Biochemist: How does a nanobody grip a site on tetrapod acylphosphatase-2 where a small nonpolar patch sits beside a strand full of charged side chains, and backbone groups need hydrogen-bond partners?

The target is: MSALTKASGSLKSVDYEVFGRVQGVCFRMYTEEEARKLGVVGWVKNTSQGTVTGQVQGPEDKVNAMKSWLSKVGSPSSRIDRTKFSNEKEISKLDFSGFSTRY

The starting nanobody is: DVQLVESGGGLVHPGGSLRLSCAASGRTFNIPLMGWFRQAPGKDREFVAAIVLSGGTTYYADSVQGRFTISRDNDKNSVYLQMNSLKPEDTAVYYCAARQVLEYGGEYYSKEYWGRGTQVTVSS

Here is the predicted structure of the unmutated complex.
């Protein structure tokens, strides 16, 4: 049981894909750092299509903060053109123990 | 449309300081991120510093960490770059940048705006 579930009501899961100049700009590294700061779990990956994709889980307010970062901020050198969120749903438990980069 | 105007550039000796300003005008709603980039002669444009206007989180390039400080005023339409302990390697045109983000149909779309730049020269 994570410390996050002790303090909150519902847990959320959301998938994301970030479009733009988002590869080769340390996007994944900054995504891990932001996720760690917020206390959310999941993963981030570069795709062969040039996008960054992944999954975020945690308390609703923390997932919403992570969505804001993924759509509005990103890594400093990135250019975000568009961010899509999908499969947003309430979950009963976290599917991951931390936040990791996938290759 | 968002217009960005930089000021505060100039000539300074090594070890000196300059403060750059960037004023945003026009349709300045939904601008969550502003920052600074620079381009030295013969080099690609590189990231310097950025600030998230909500909450004030800052980001810095390794080459300027500890020497430069990005900040904003309370109206959130202006950002500043305090540049201390300047080195010849900091010589460049400094550009202000802003990111506008709008939501349509559950997706988020971004547009980048750039200023004309201000010259900073660090020389003996």
């Amino acid at each position: 049981m994570s410390a996050l579930t002790k303090a909150s009501g519902s847990l959320k899961s959301v998938d994301y894909e970030v479009f733009g100049r988002v590869q080769g700009v340390c996007f994944r590294m900054y995504t891990e750092e932001e996720a760690r700061k917020l206390g959310v779990v999941g993963w981030v990956k570069n795709t062969s299509q040039g996008t960054v994709t992944g999954q975020v889980q945690g308390p609703e307010d923390k997932v919403n903060a992570m969505k804001s970062w993924l759509s509005k901020v990103g890594s400093p050198s990135s250019r975000i053109d568009r961010t899509k969120f999908s499969n947003e749903k309430e979950i009963s438990k976290l599917d991951f123990s931390g936040f990791s980069t996938r290759y | 449309d968002v217009q960005l105007v930089e000021s505060g550039g100039g000539l300074v000796h090594p070890g000196g300081s300059l403060r750059l300003s960037c004023a945003a005008s026009g349709r300045t709603f939904n601008i969550p991120l502003m920052g600074w980039f620079r381009q030295a002669p013969g080099k690609d444009r590189e990231f310097v510093a950025a600030i998230v206007l909500s909450g004030g989180t800052t980001y810095y390039a390794d080459s300027v960490q500890g020497r430069f400080t990005i900040s904003r005023d309370n109206d959130k339409n202006s950002v500043y770059l305090q540049m201390n302990s300047l080195k010849p390697e900091d010589t460049a045109v400094y550009y202000c940048a802003a990111r506008q983000v709008l939501e349509y149909g559950g997706e988020y779309y971004s547009k980048e705006y750039w200023g004309r730049g201000t010259q900073v020269t660090v020389s003996s």

Structural biologist: Every structure here is modelled, and every statement about binding is a prediction drawn from those models, not a measurement. Numbering runs sequentially along each chain, without an antibody scheme. Initially, the binder's CDR1 and CDR2 meet a target helix around K72 and V73, framework F47 touches target P76, and CDR3 follows the target strand from R79 to F85.

Biochemist: What happens with Y59R in CDR2 and Y109G in CDR3?

Structural biologist: The candidate ranks far worse than the start. Binder Y59 hydrogen-bonds to target W69 and rests on V73, while binder Y109 lies against target R82. Losing both rings probably removes useful packing, but the candidate cannot be placed reliably, so its contacts are unknown.

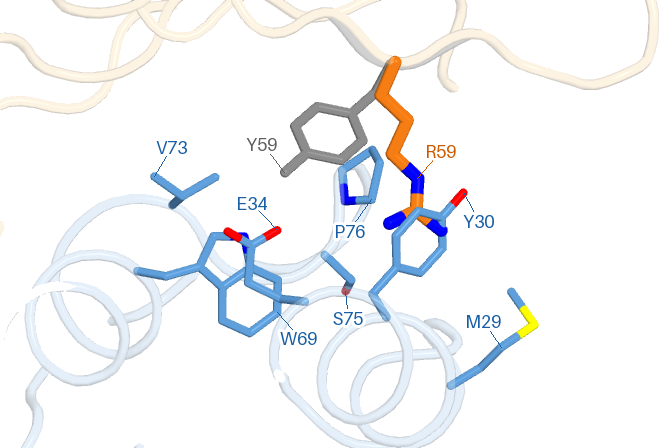
Y59R is overlaid on the earlier pose near target W69 and V73, with the old side chain gray, the new one orange and target residues blue. These views use one predicted model apiece and draw its polar contacts as dashes; the description keeps to bonds found in a majority of the models.

Biochemist: And Y59L with R99Y in CDR3?

Structural biologist: Predicted binding is greatly reduced. Binder R99 hydrogen-bonds to the target backbone at V73 and S78, a bridge that tyrosine's single hydroxyl is unlikely to reproduce. Leucine also lacks the hydroxyl of binder Y59, so either substitution could be responsible.

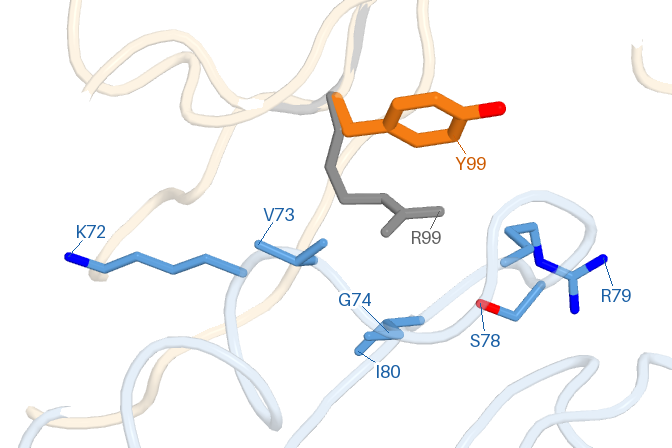
R99Y is overlaid on the earlier pose near target V73, S78 and I80.

Biochemist: What about S110H and E112Y, further along CDR3?

Structural biologist: This is expected to be a much weaker binder. Binder S110 hydrogen-bonds to the backbone of target I80 and D81, and binder E112 leans on target R79. Two bulky rings may crowd this close approach to the strand, though no dependable arrangement emerges to confirm it.

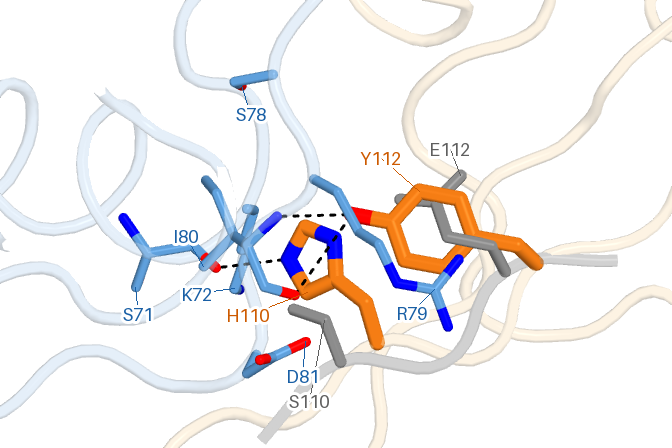
S110H and E112Y are shown with target R79, I80 and D81.

Biochemist: How does L33N in CDR1 fare alongside S110I?

Structural biologist: It ranks far below the start. Asparagine puts a polar amide where binder L33 meets the nonpolar target V73, and isoleucine puts a branched group where serine fits beside the strand. Both are plausible costs that cannot be separated here.

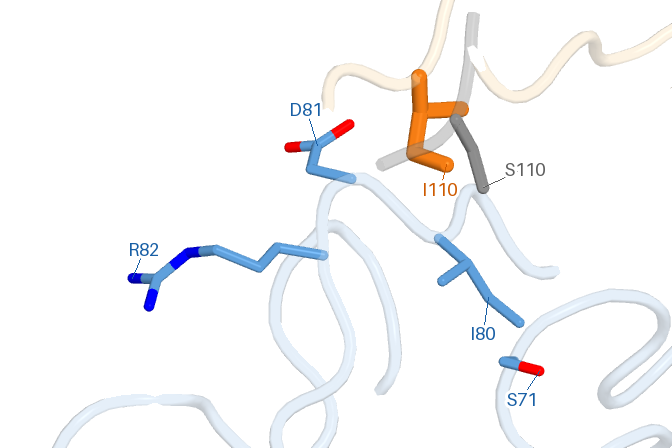
S110I is overlaid on the earlier pose near target I80 and D81.

Biochemist: What does V101D in CDR3 do alone?

Structural biologist: Predicted affinity is much lower. Binder V101 sits against target K72, and the aspartate version finds no trustworthy placement. A nearby lysine might seem to invite an acid, but lysine also has a long hydrocarbon stem, and I infer that this contact depends on nonpolar packing.

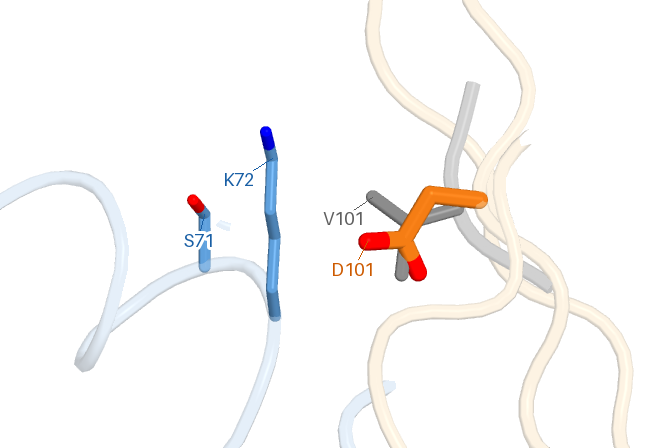
V101D is overlaid on the earlier pose beside target S71 and K72.

Biochemist: And G55S in CDR2 with Q100G in CDR3?

Structural biologist: The pair is predicted to be very harmful. Neither original residue touches the target consistently, so contacts do not explain it. Removing one glycine and adding another could alter the loops' shapes.

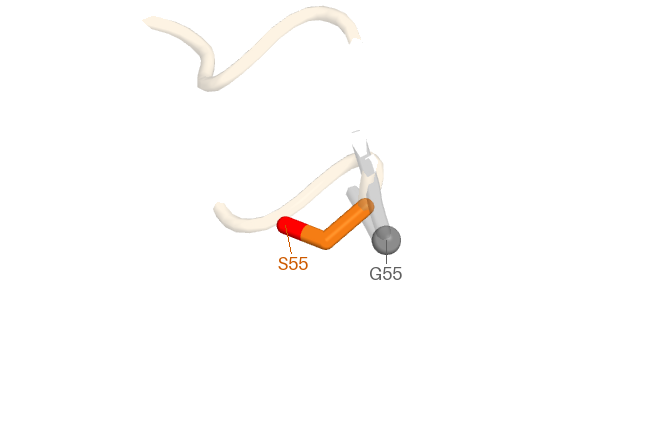
G55S is shown with no target residue close enough to draw.

Biochemist: What comes of G106N in CDR3?

Structural biologist: Predicted binding is improved, making this the best design so far. Binder G106 has no lasting contact, whereas N106 pairs backbone to backbone with target F85 and makes a further hydrogen bond to that residue's main chain. This appears to extend the loop's hold along the strand.

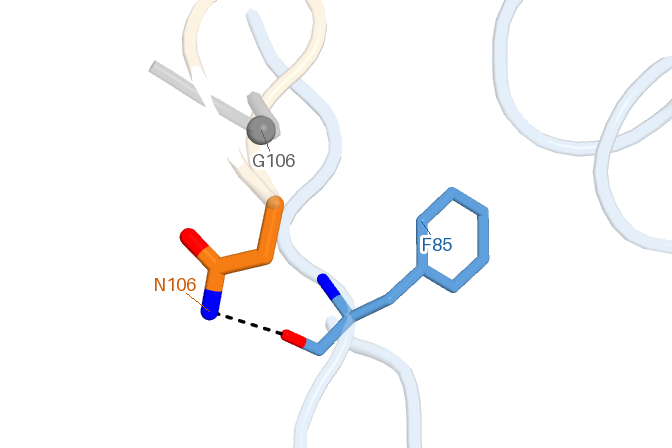
G106N is shown beside target F85.

Biochemist: With N106 carried forward, what does Y109S do?

Structural biologist: It ranks far worse than the best design so far, and its binding geometry is uncertain. Binder Y109 lies against target R82. Serine keeps a hydroxyl but loses the ring and its reach, suggesting that the arginine needs a broad surface to lie on.

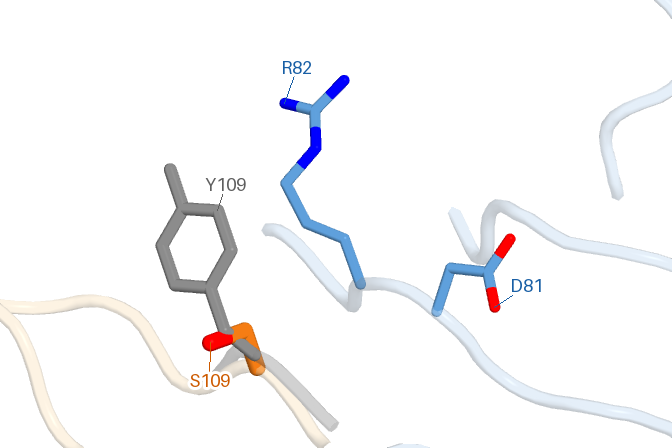
Y109S is overlaid on the earlier pose near target D81 and R82.

Biochemist: How about the CDR3 neighbours Y108D and Y109F?

Structural biologist: Predicted affinity falls sharply. Binder Y108 nestles against target S71 and F85 while its backbone bonds to target T83. Aspartate would replace that aromatic surface with a small charged group. Y109F looks milder, but this pairing cannot show that it is harmless.

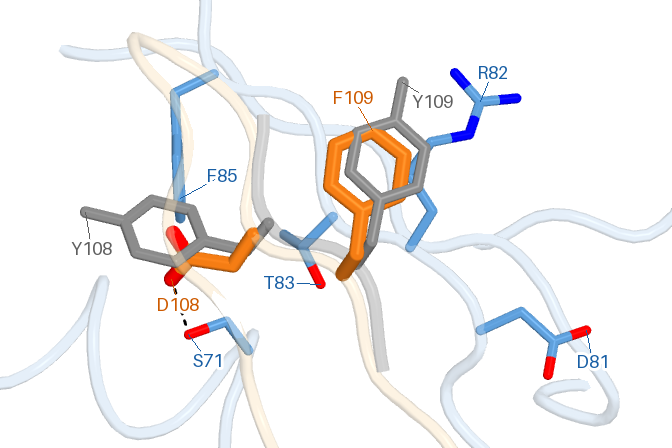
Y108D and Y109F are shown with target S71, R82, T83 and F85.

Biochemist: What about V52I in CDR2 with E112Y?

Structural biologist: A much weaker binder is expected. Binder V52 only grazes target V73, and binder E112 only brushes target S78 and R79. Such light contacts explain little, although added bulk or the loss of negative charge near the arginine might matter.

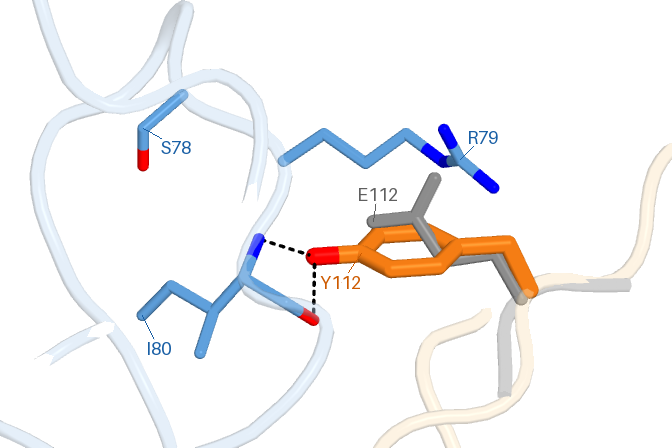
E112Y is shown with target S78, R79 and I80.

Biochemist: And S110T with E112Q?

Structural biologist: Predicted binding is strongly reduced. Binder S110 now sits against target D81, with their backbones hydrogen-bonded. Threonine's extra methyl may disturb that fit, while glutamine removes the charge near target R79. Without a reliable model of the new complex, both remain guesses.

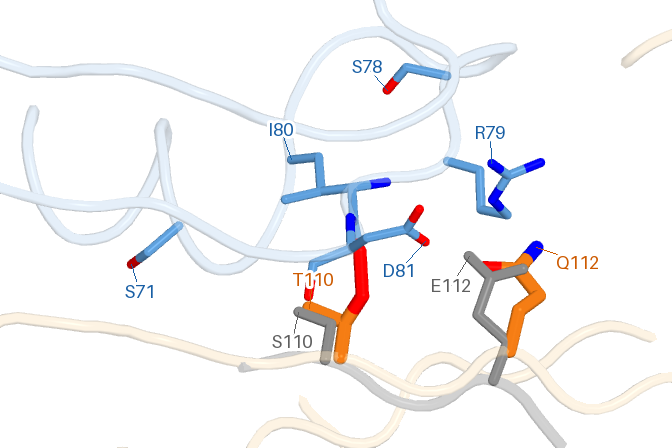
S110T and E112Q are shown with target R79, I80 and D81.

Biochemist: Where does Y59L with Y108K land?

Structural biologist: It ranks far below the best design so far. Binder Y59 covers target V73, and binder Y108 fits against target S71 and F85. A flexible, charged lysine is probably a poor replacement for the latter ring, though leucine may contribute to the loss.

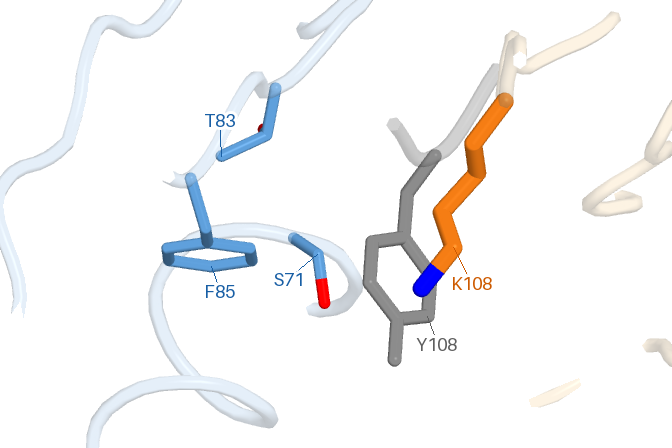
Y108K is overlaid on the earlier pose near target S71, T83 and F85.

Biochemist: What follows from N106L and Y109E?

Structural biologist: Together they are predicted to be very harmful. Leucine has no amide to offer the backbone of target F85. Glutamate could in principle attract target R82, but it sacrifices the ring lying there, and any attraction is apparently too little to rescue the pair.

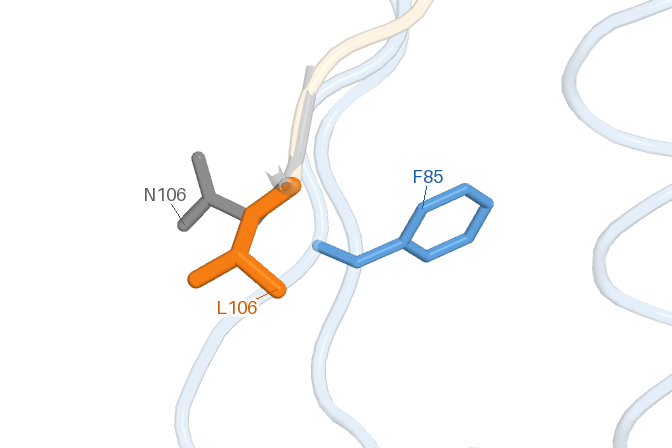
N106L is shown beside target F85.

Biochemist: And Y108G by itself?

Structural biologist: Predicted affinity is far lower, with no settled placement. Glycine retains the backbone groups that bond to target T83 but has no side chain to meet target S71 and F85. The tyrosine therefore seems important in itself, through packing, restraint of the loop, or both.

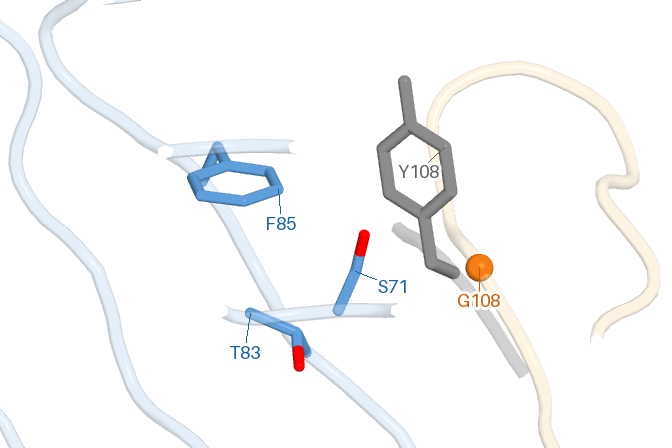
Y108G is shown with target S71, T83 and F85.

Biochemist: What do E107T and S110A do in CDR3?

Structural biologist: This candidate ranks better and becomes the best design so far. Binder E107 forms a salt bridge with target R82 and touches K84; T107 gives those up and simply rests against R82. Binder A110 keeps the backbone bond to target D81 and now meets target I80, whose hydrocarbon side chain plausibly suits a methyl group. Neither substitution can take sole credit, but the salt bridge is dispensable in this combination.

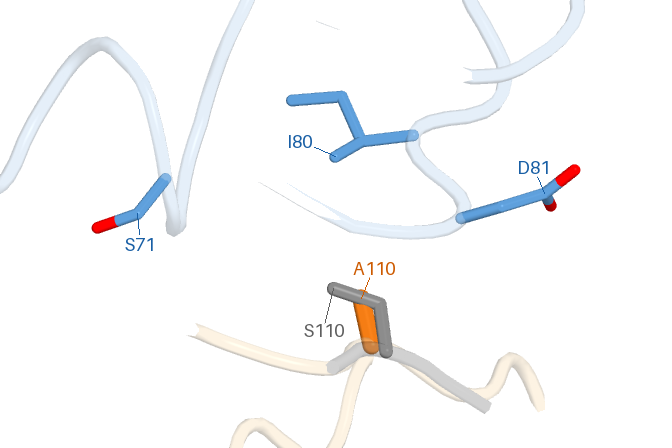
S110A is shown with target S71, I80 and D81.

Biochemist: Keeping T107 and A110, what about Y59M with E112D?

Structural biologist: It is expected to be a stronger binder, so both substitutions are kept. Binder M59 covers target V73 as the tyrosine does, using a flexible nonpolar chain. Binder D112 retains the negative charge and a faint contact with target R79, losing the one with S78. Binder R99 also gains packing against target I80, so the benefit may be partly indirect.

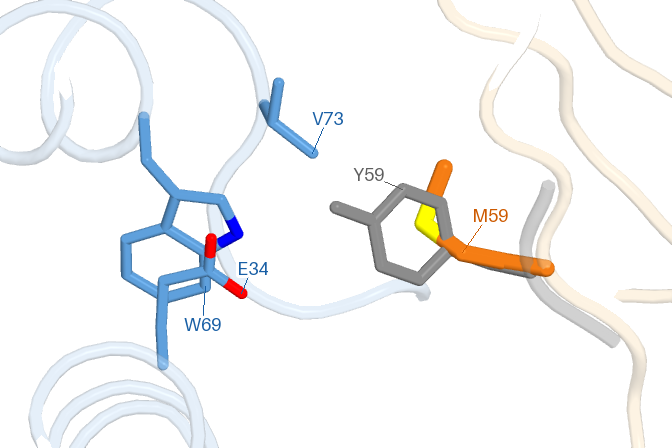
Y59M is shown with target E34, W69 and V73.

Biochemist: How do M59G and Y108F fare on that background?

Structural biologist: They rank far worse. Glycine removes the side chain covering target V73, while phenylalanine keeps the ring that meets target S71 and F85 but drops its hydroxyl. Lost packing at the helix is a reasonable suspect, yet the hydroxyl could matter too.

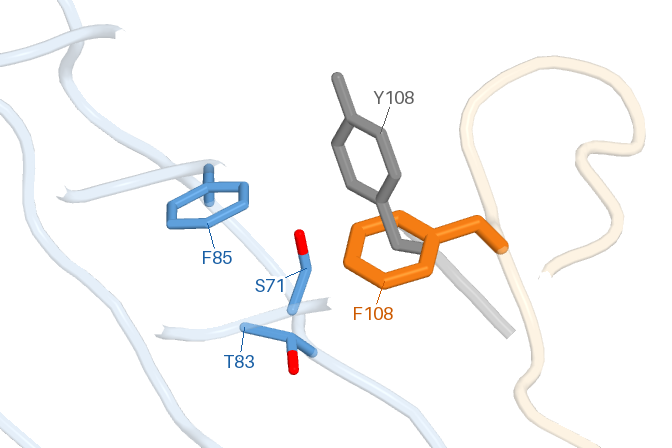
Y108F is overlaid on the earlier pose near target S71, T83 and F85.

Biochemist: And N106D with A110H?

Structural biologist: Predicted binding is greatly reduced. Unlike asparagine, aspartate cannot donate a side-chain hydrogen bond, which may matter at the backbone of target F85. Histidine may also be too large for alanine's place beside target I80 and D81. The new contacts are too uncertain to decide between these.

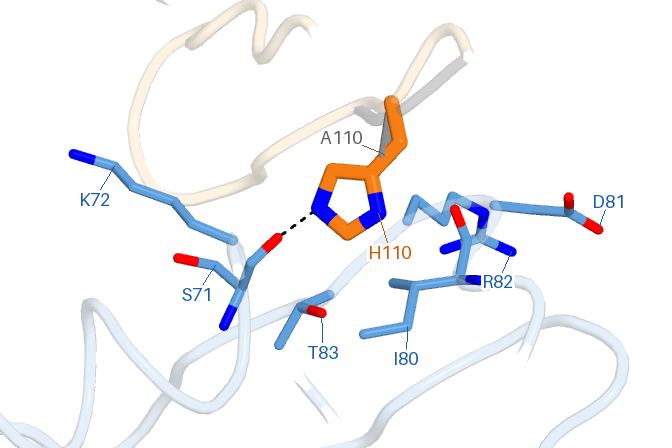
A110H is shown with target S71, I80, D81 and R82.

Biochemist: Which design ranks best overall?

Structural biologist: The one carrying Y59M, G106N, E107T, S110A and E112D. It ranks far better than the start, and its interface is predicted with confidence.

Its sequence is: DVQLVESGGGLVHPGGSLRLSCAASGRTFNIPLMGWFRQAPGKDREFVAAIVLSGGTTMYADSVQGRFTISRDNDKNSVYLQMNSLKPEDTAVYYCAARQVLEYGNTYYAKDYWGRGTQVTVSS

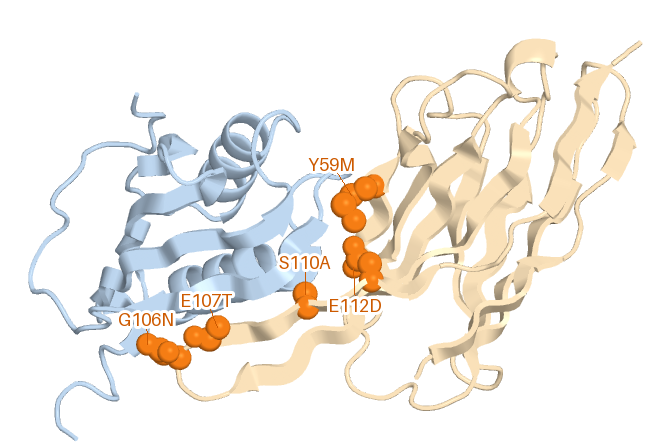
The final complex shows the target in pale blue and the binder in pale orange, with side chains that differ from the start as orange spheres.

Biochemist: So what does this target want from a binder?

Structural biologist: The predictions favor a CDR3 that pairs with the target strand, joining the backbones of binder 106, 108 and 110 to target F85, T83 and D81. Along that loop they favor asparagine at 106, tyrosines at 108 and 109 for broad packing, and a very small residue at 110, best seen as alanine together with threonine at 107. Binder R99 bridges the target backbone at V73 and S78.

Around the helix they favor nonpolar contact: binder P32 and V101 against target K72, binder M59 against target V73, and binder F47 against the nearby target P76. The support for M59 comes jointly with a short acid at binder 112.

They disfavor aspartate at binder 101 and stripping the rings from 108 or 109. Bulk at 110 and loss of the acid at 112 also look unfavorable, although that evidence comes only from paired substitutions. Despite this site's many charges, the predictions favor backbone pairing and close packing over simply matching opposite charges.